The target is a recombinase from Gemmata.

Target sequence: MRLHQQTEWEALGLMCELSKEAKARIGTGTVKMAGDDANYKSMKDEEFFNFFAGILNHAQKRILRIQEDRGIKGRARRKANPISLRDGVVQLLKKHGRLNVKQIADLMISELNFDTESTGERWKRSVYQGGIVPLLKSFKIKKDSDRHYFVD

Starting binder sequence: SLKEEEIETLKDFGKDVDEVEEGAEKLKDIALEKFRRAGFDIDAEALKDQIFIILAEIALDDPDAFEEILDYVRSQ

Predicted starting complex, target first:
Amino acid sequence: MRLHQQTEWEALGLMCELSKEAKARIGTGTVKMAGDDANYKSMKDEEFFNFFAGILNHAQKRILRIQEDRGIKGRARRKANPISLRDGVVQLLKKHGRLNVKQIADLMISELNFDTESTGERWKRSVYQGGIVPLLKSFKIKKDSDRHYFVD
Amino acid sequence: SLKEEEIETLKDFGKDVDEVEEGAEKLKDIALEKFRRAGFDIDAEALKDQIFIILAEIALDDPDAFEEILDYVRSQ
């Protein structure tokens, strides 16, 4: 686990623990007002913590997917594709010129025959994180003012 | 910063940064009040940027879920 991901995981863990404790205290806490208002507020608070837990769970699942993608399963899947994500991005930009993230992601499937378990938004994220960002950081591609990428 | 990098990612994906900021701010305010009512005095700065990053990632990965969250916080 990379340092920034470990920090995110620890923060999510703390928030999950605080949410569980808060929910438990709602069930045993002091009622400030008698009657229906007290019950209504306690129910709304419990509903919020269930909702918030769902948001936190989404974030945790994302971190686990990133770790899985960087592990043995993810490396094997990328090795099975015709070329690497980075090589695919460069190839498309050399052929087509300036493309945005959606265009690159779509063309990797249609022209380069990438086989992916992810579709739609998740695939665009994979292409961005695994291809575009590393290429930007290594200065092999650039981004223009319209957020289109190109080989310089 | 991680938040600045996330904002750039949102822009690169054509997402509305102001909506994510609004959602994160409103969710943070609700969460702080709910935690306070339950007897917790939590650090607002620690919650602020983490909530933004979480919602930004949801907006990027699952726009329908993000819209449900935004509707919820706007209705409170």

Every structure and binding effect described here is a computer prediction, not a measurement.

## Design 1

What does Phe13Tyr, in the binder's first helix, do?

Result: It ranks far worse than the starting design. Phe13 nestles among target Val101, Lys124, Arg125 and Tyr128, whereas the variant cannot be placed reliably. The site may have no room for an added hydroxyl.

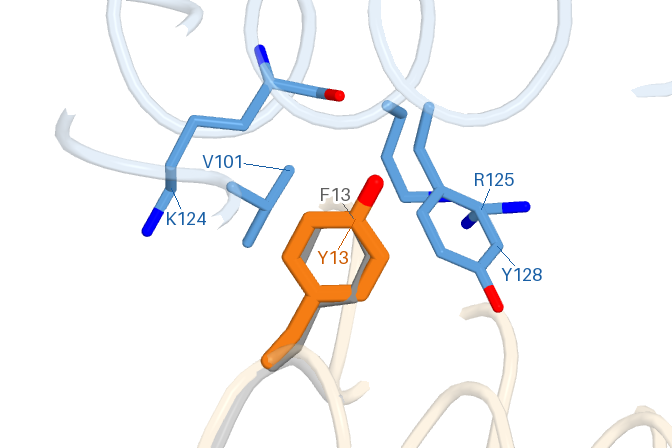
Phe13Tyr overlaid on the earlier pose by target Val101, Lys124, Arg125 and Tyr128, with the old side chain gray, the new orange and the target blue. These views use one predicted model apiece and draw its polar contacts as dashes; the text goes by what most predictions agree on, which may be fewer bonds.

## Design 2

How does Gln50Phe, in helix 3, compare with the start?

Result: Predicted affinity rises, making this the current lead. Gln50 only grazes target Ala11 and Met15, while phenylalanine lies against both, plus Leu12 and Leu56. The ring probably fills an underused hydrophobic patch.

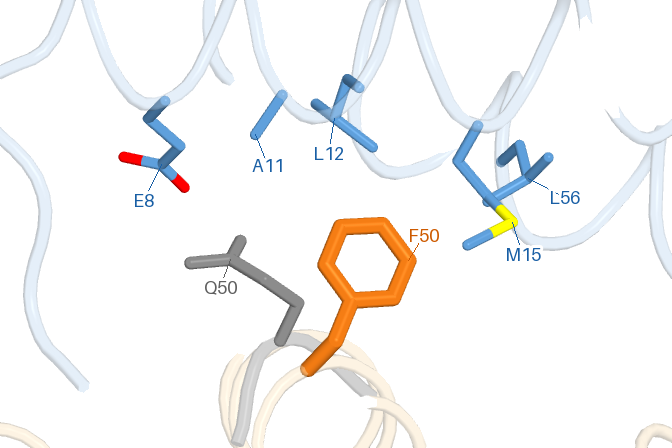
Gln50Phe with target Glu8, Ala11, Leu12, Met15 and Leu56.

## Design 3

What happens with Lys34Arg, in helix 2?

Result: The design ranks worse, so Lys34 stays. Both residues form a salt bridge with target Asp45 and touch Phe48 and Phe49, leaving the drop unexplained.

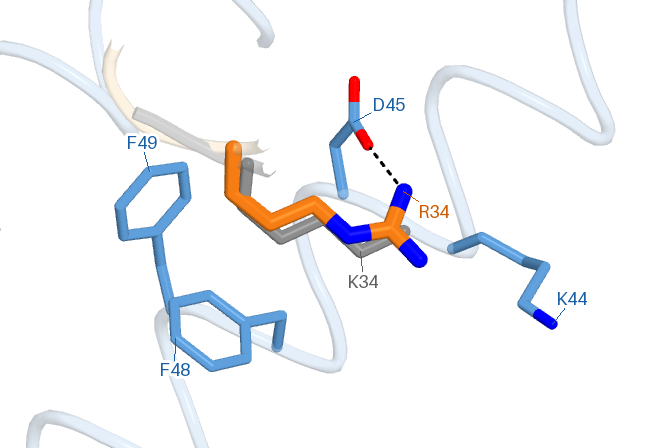
Lys34Arg with target Lys44, Asp45, Phe48 and Phe49.

## Design 4

How does Glu6Arg/Ile58Phe, in helices 1 and 3, fare?

Result: It ranks better and becomes the current lead. Glu6 has no stable partner, whereas Arg6 pairs with target Glu8, albeit near the target's positive Arg62 and Arg125. Phe58 keeps isoleucine's contact with target His58 and adds Ile55. Either mutation, or both, could be responsible.

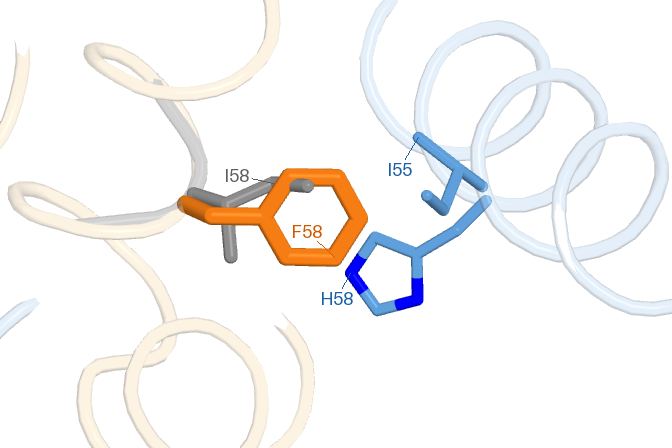
Ile58Phe with target Ile55 and His58.

## Design 5

What follows from Leu47Val, in helix 3?

Result: Predicted affinity falls, and Leu47 is kept. Leucine brushes target Leu3 and Met15, and valine rests on Met15. Farther along, binder Ile54 loses target Ala59. Valine's β-branching suits helices less well, which may contribute.

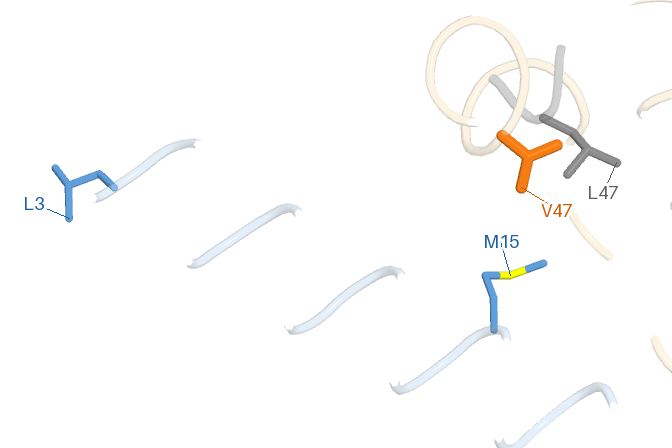
Leu47Val with target Leu3 and Met15.

## Design 6

What about Thr9Met/Gly39Tyr, in helix 1 and the loop after helix 2?

Result: The pair ranks worse and is dropped. Met9 retains threonine's contact with target Tyr128 and adds Arg125. Gly39 skims target Arg25, while Tyr39 reaches Val31. The added contacts do not explain the decline, though the loop may need glycine's flexibility.

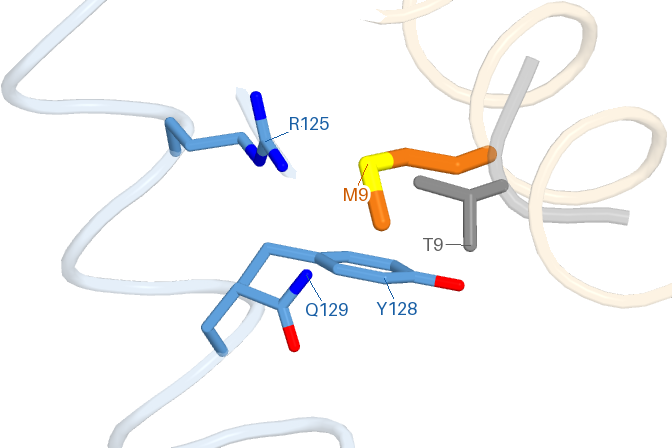
Thr9Met with target Arg125, Tyr128 and Gln129.

## Design 7

How does Asp12Gln, in helix 1, perform?

Result: Predicted affinity falls, so Asp12 remains. Aspartate forms salt bridges with target Lys143 and Arg147 and hydrogen bonds with Tyr128 and Tyr149. Neutral glutamine touches target Val101 and Tyr128 but keeps only the Tyr149 bond, suggesting that the charge matters.

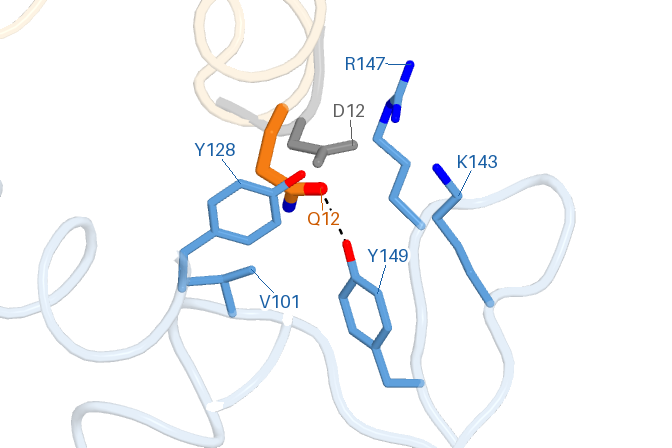
Asp12Gln with target Val101, Tyr128, Lys143, Arg147 and Tyr149.

## Design 8

What does Phe13Val/Leu60Tyr, in helices 1 and 3, do?

Result: It ranks far worse and is set aside. Val13 holds none of phenylalanine's contacts, and the binder shifts. Leu60 lightly touches target Glu121 and Arg125, whereas Tyr60 hydrogen-bonds to Arg78. Losing the Phe13 ring is a plausible cause, but the two effects cannot be separated.

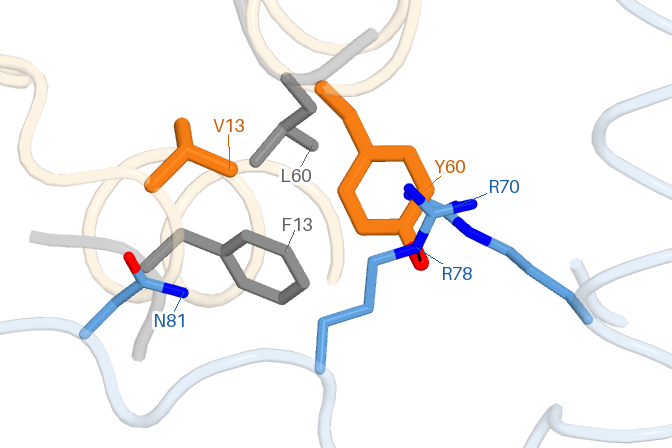
Phe13Val/Leu60Tyr, with the old binder overlaid on the new pose, and target Arg70, Arg78 and Asn81.

## Design 9

How does Glu57Leu, in helix 3, compare?

Result: Predicted affinity falls, and the current lead stands. Glutamate's salt bridges to target Arg62 and Arg125 give way to nonpolar contacts with Ala59 and Ile63. These apparently cannot replace an acid between two arginines.

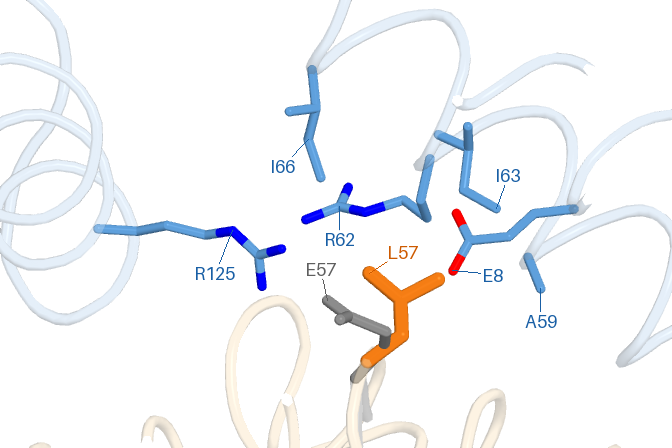
Glu57Leu with target Glu8, Ala59, Arg62, Ile63, Ile66 and Arg125.

## Design 10

What happens with Ile30Leu/Lys34Arg, both in helix 2?

Result: The ranking is about the same, and neither mutation is kept. Position 30 still touches target Phe48, and position 34 retains Asp45, Phe48 and Phe49. Leu30 might offset the cost of Arg34 seen in design 3, but the current lead has since changed.

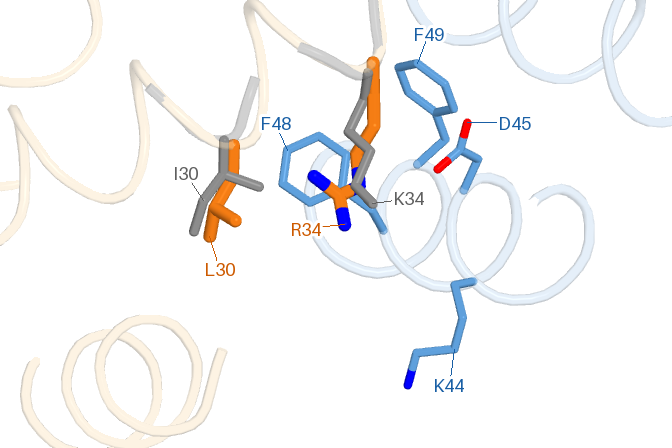
Ile30Leu/Lys34Arg with target Lys44, Asp45, Phe48 and Phe49.

## Design 11

What follows from Phe58Trp, in helix 3?

Result: This design ranks worse, so Phe58 stays. Tryptophan keeps the contacts with target Ile55 and His58 and adds a hydrogen bond to the Ile55 backbone. Nothing there explains the loss, though the larger ring may fit awkwardly.

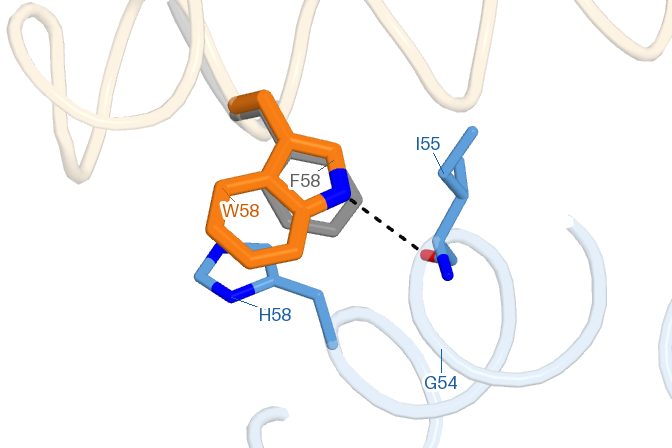
Phe58Trp with target Gly54, Ile55 and His58.

## Design 12

How does Phe35Tyr, in helix 2, fare?

Result: Predicted affinity is essentially unchanged, and Phe35 is retained. Both rings sit among target Met15, Leu18, Phe49 and Phe52. Tyrosine turns the Ser19 contact into a hydrogen bond but loses Ala22, apparently an even trade.

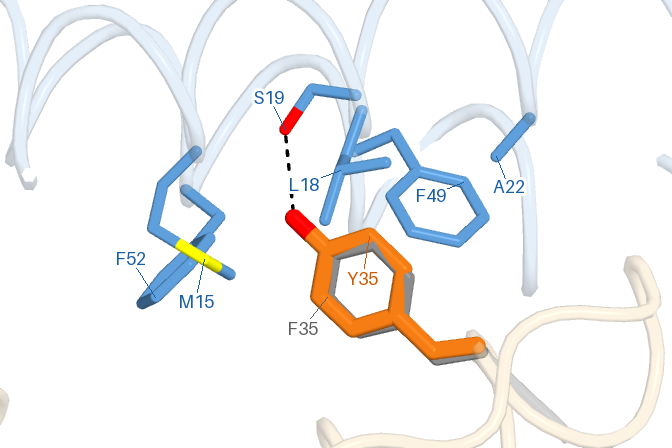
Phe35Tyr with target Met15, Leu18, Ser19, Ala22, Phe49 and Phe52.

## Design 13

What about Glu57Asp, in helix 3?

Result: It ranks better and takes over as the current lead. Aspartate preserves the salt bridges to target Arg62 and Arg125, despite lying near the target's negative Glu8. The contacts show no clear gain, but a shorter side chain may give up less freedom on binding.

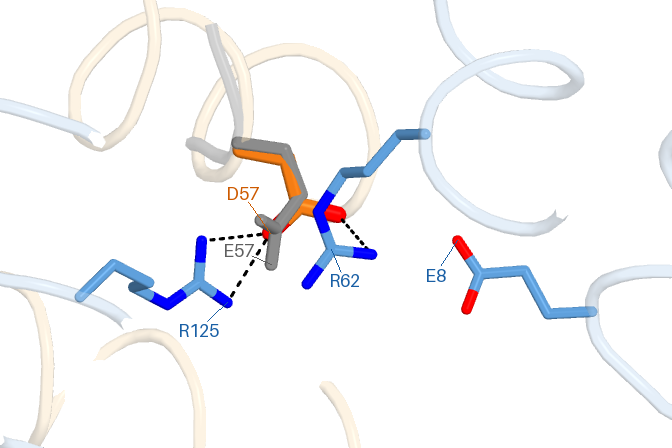
Glu57Asp with target Glu8, Arg62 and Arg125.

## Design 14

How does Asp12Tyr, in helix 1, perform?

Result: Predicted affinity falls, so the mutation is discarded. Tyrosine hydrogen-bonds to target Tyr149 and makes a backbone hydrogen bond with Arg147. However, both Asp12's and binder Glu8's salt bridges to target Lys143 and Arg147 disappear, which probably outweighs those bonds.

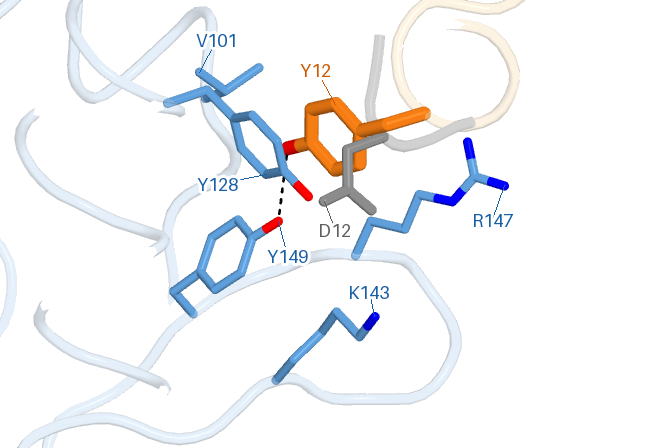
Asp12Tyr with target Val101, Tyr128, Lys143, Arg147 and Tyr149.

## Design 15

What does Lys34Tyr, in helix 2, do?

Result: It ranks about level with the current lead, which keeps Lys34. The salt bridge to target Asp45 becomes a hydrogen bond, and the ring touches Ile26 as well as Phe48 and Phe49. Extra packing may make up for the missing charge.

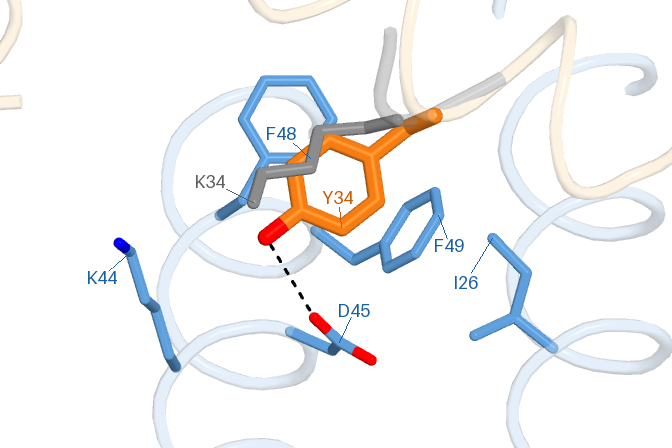
Lys34Tyr with target Ile26, Lys44, Asp45, Phe48 and Phe49.

## Design 16

How does Phe50Val, in helix 3, compare?

Result: Predicted affinity falls, and Phe50 stays. The ring covers target Leu3, Ala11, Leu12, Met15 and Leu56, while valine loses Leu3 and scarcely reaches the rest. Hydrophobicity without size seems insufficient here.

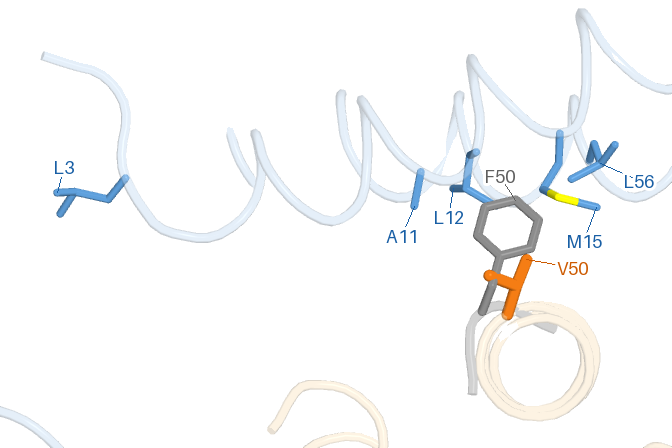
Phe50Val with target Leu3, Ala11, Leu12, Met15 and Leu56.

## Design 17

What happens with Asp12Phe/Leu27Ala, in helices 1 and 2?

Result: The pair ranks far worse and is not kept. No dependable binding arrangement emerges. Phenylalanine cannot make Asp12's salt bridges or side-chain hydrogen bonds, and alanine shortens a side chain that leans on target Phe48. Either could contribute.

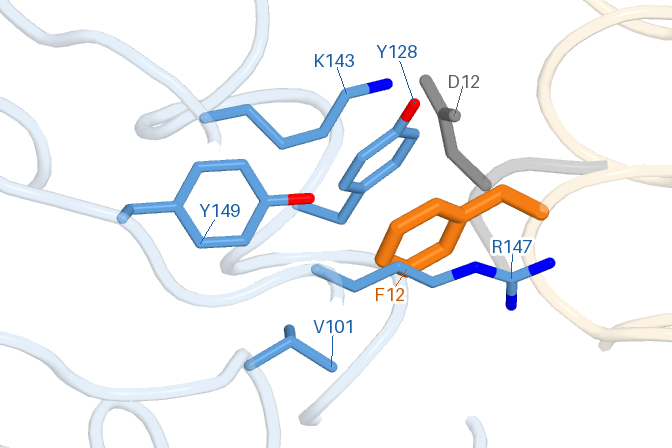
Asp12Phe with target Val101, Tyr128, Lys143, Arg147 and Tyr149.

## Design 18

What follows from Asp12His, in helix 1?

Result: Predicted affinity falls sharply, leaving Asp12 in place. Histidine hydrogen-bonds to target Tyr128 and makes a backbone hydrogen bond with Arg147, but loses Tyr149. Positions 8 and 12 of the binder both lose their salt bridges, again suggesting a need for negative charge.

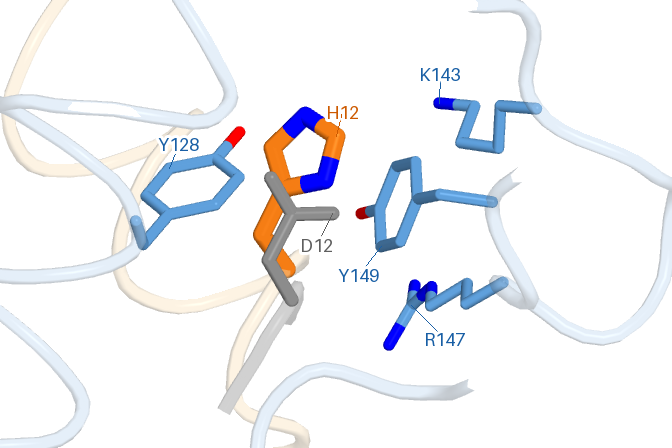
Asp12His with target Tyr128, Lys143, Arg147 and Tyr149.

## Design 19

How does Arg6Asn/Glu8Asn, both in helix 1, fare?

Result: It ranks far worse, and the current lead holds. Arg6's salt bridge to target Glu8 is lost, as are binder Glu8's bridges to target Lys143 and Arg147. The asparagines merely graze target Arg125 and Tyr128, respectively. Lost charge pairing is the likely cause, though each mutation's share is unknown.

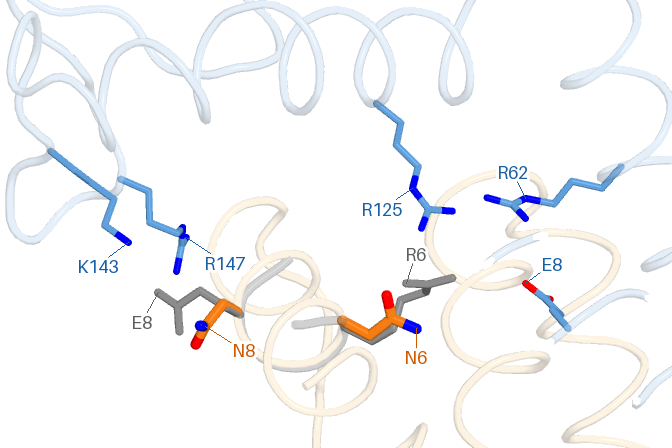
Arg6Asn/Glu8Asn with target Glu8, Arg62, Arg125, Lys143 and Arg147.

## What the target wants

The best design overall is design 13, carrying Glu6Arg/Gln50Phe/Glu57Asp/Ile58Phe. It ranks far better than the start, with a confidently predicted interface.

Final binder sequence: SLKEERIETLKDFGKDVDEVEEGAEKLKDIALEKFRRAGFDIDAEALKDFIFIILADFALDDPDAFEEILDYVRSQ

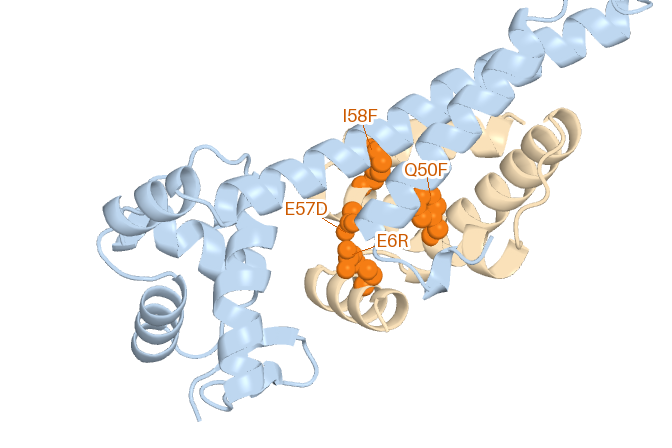
The final complex, with the target pale blue, the binder pale orange and side chains that differ from the start as orange spheres.

The predictions favor acids facing the target's basic residues: Asp12, probably supported by binder Glu8, at target Lys143 and Arg147, and an acid at 57, preferably aspartate, at target Arg62 and Arg125.

They also favor phenylalanine at 13, beside target Val101 and Tyr128, and at 50, on the hydrophobic patch around target Leu12 and Met15. Arg6 and Phe58 improve the ranking as a pair. Along helix 2, which covers target Phe48, Phe49 and Phe52, there is more latitude: lysine or tyrosine serves at 34, and phenylalanine or tyrosine at 35.

The predictions argue against removing the charge at 12 or 57, or at 6 and 8 together. They also disfavor tyrosine at 13, valine at 47 or 50, tryptophan at 58 and Lys34Arg on its own. An added contact or hydrogen bond does not by itself ensure higher predicted affinity.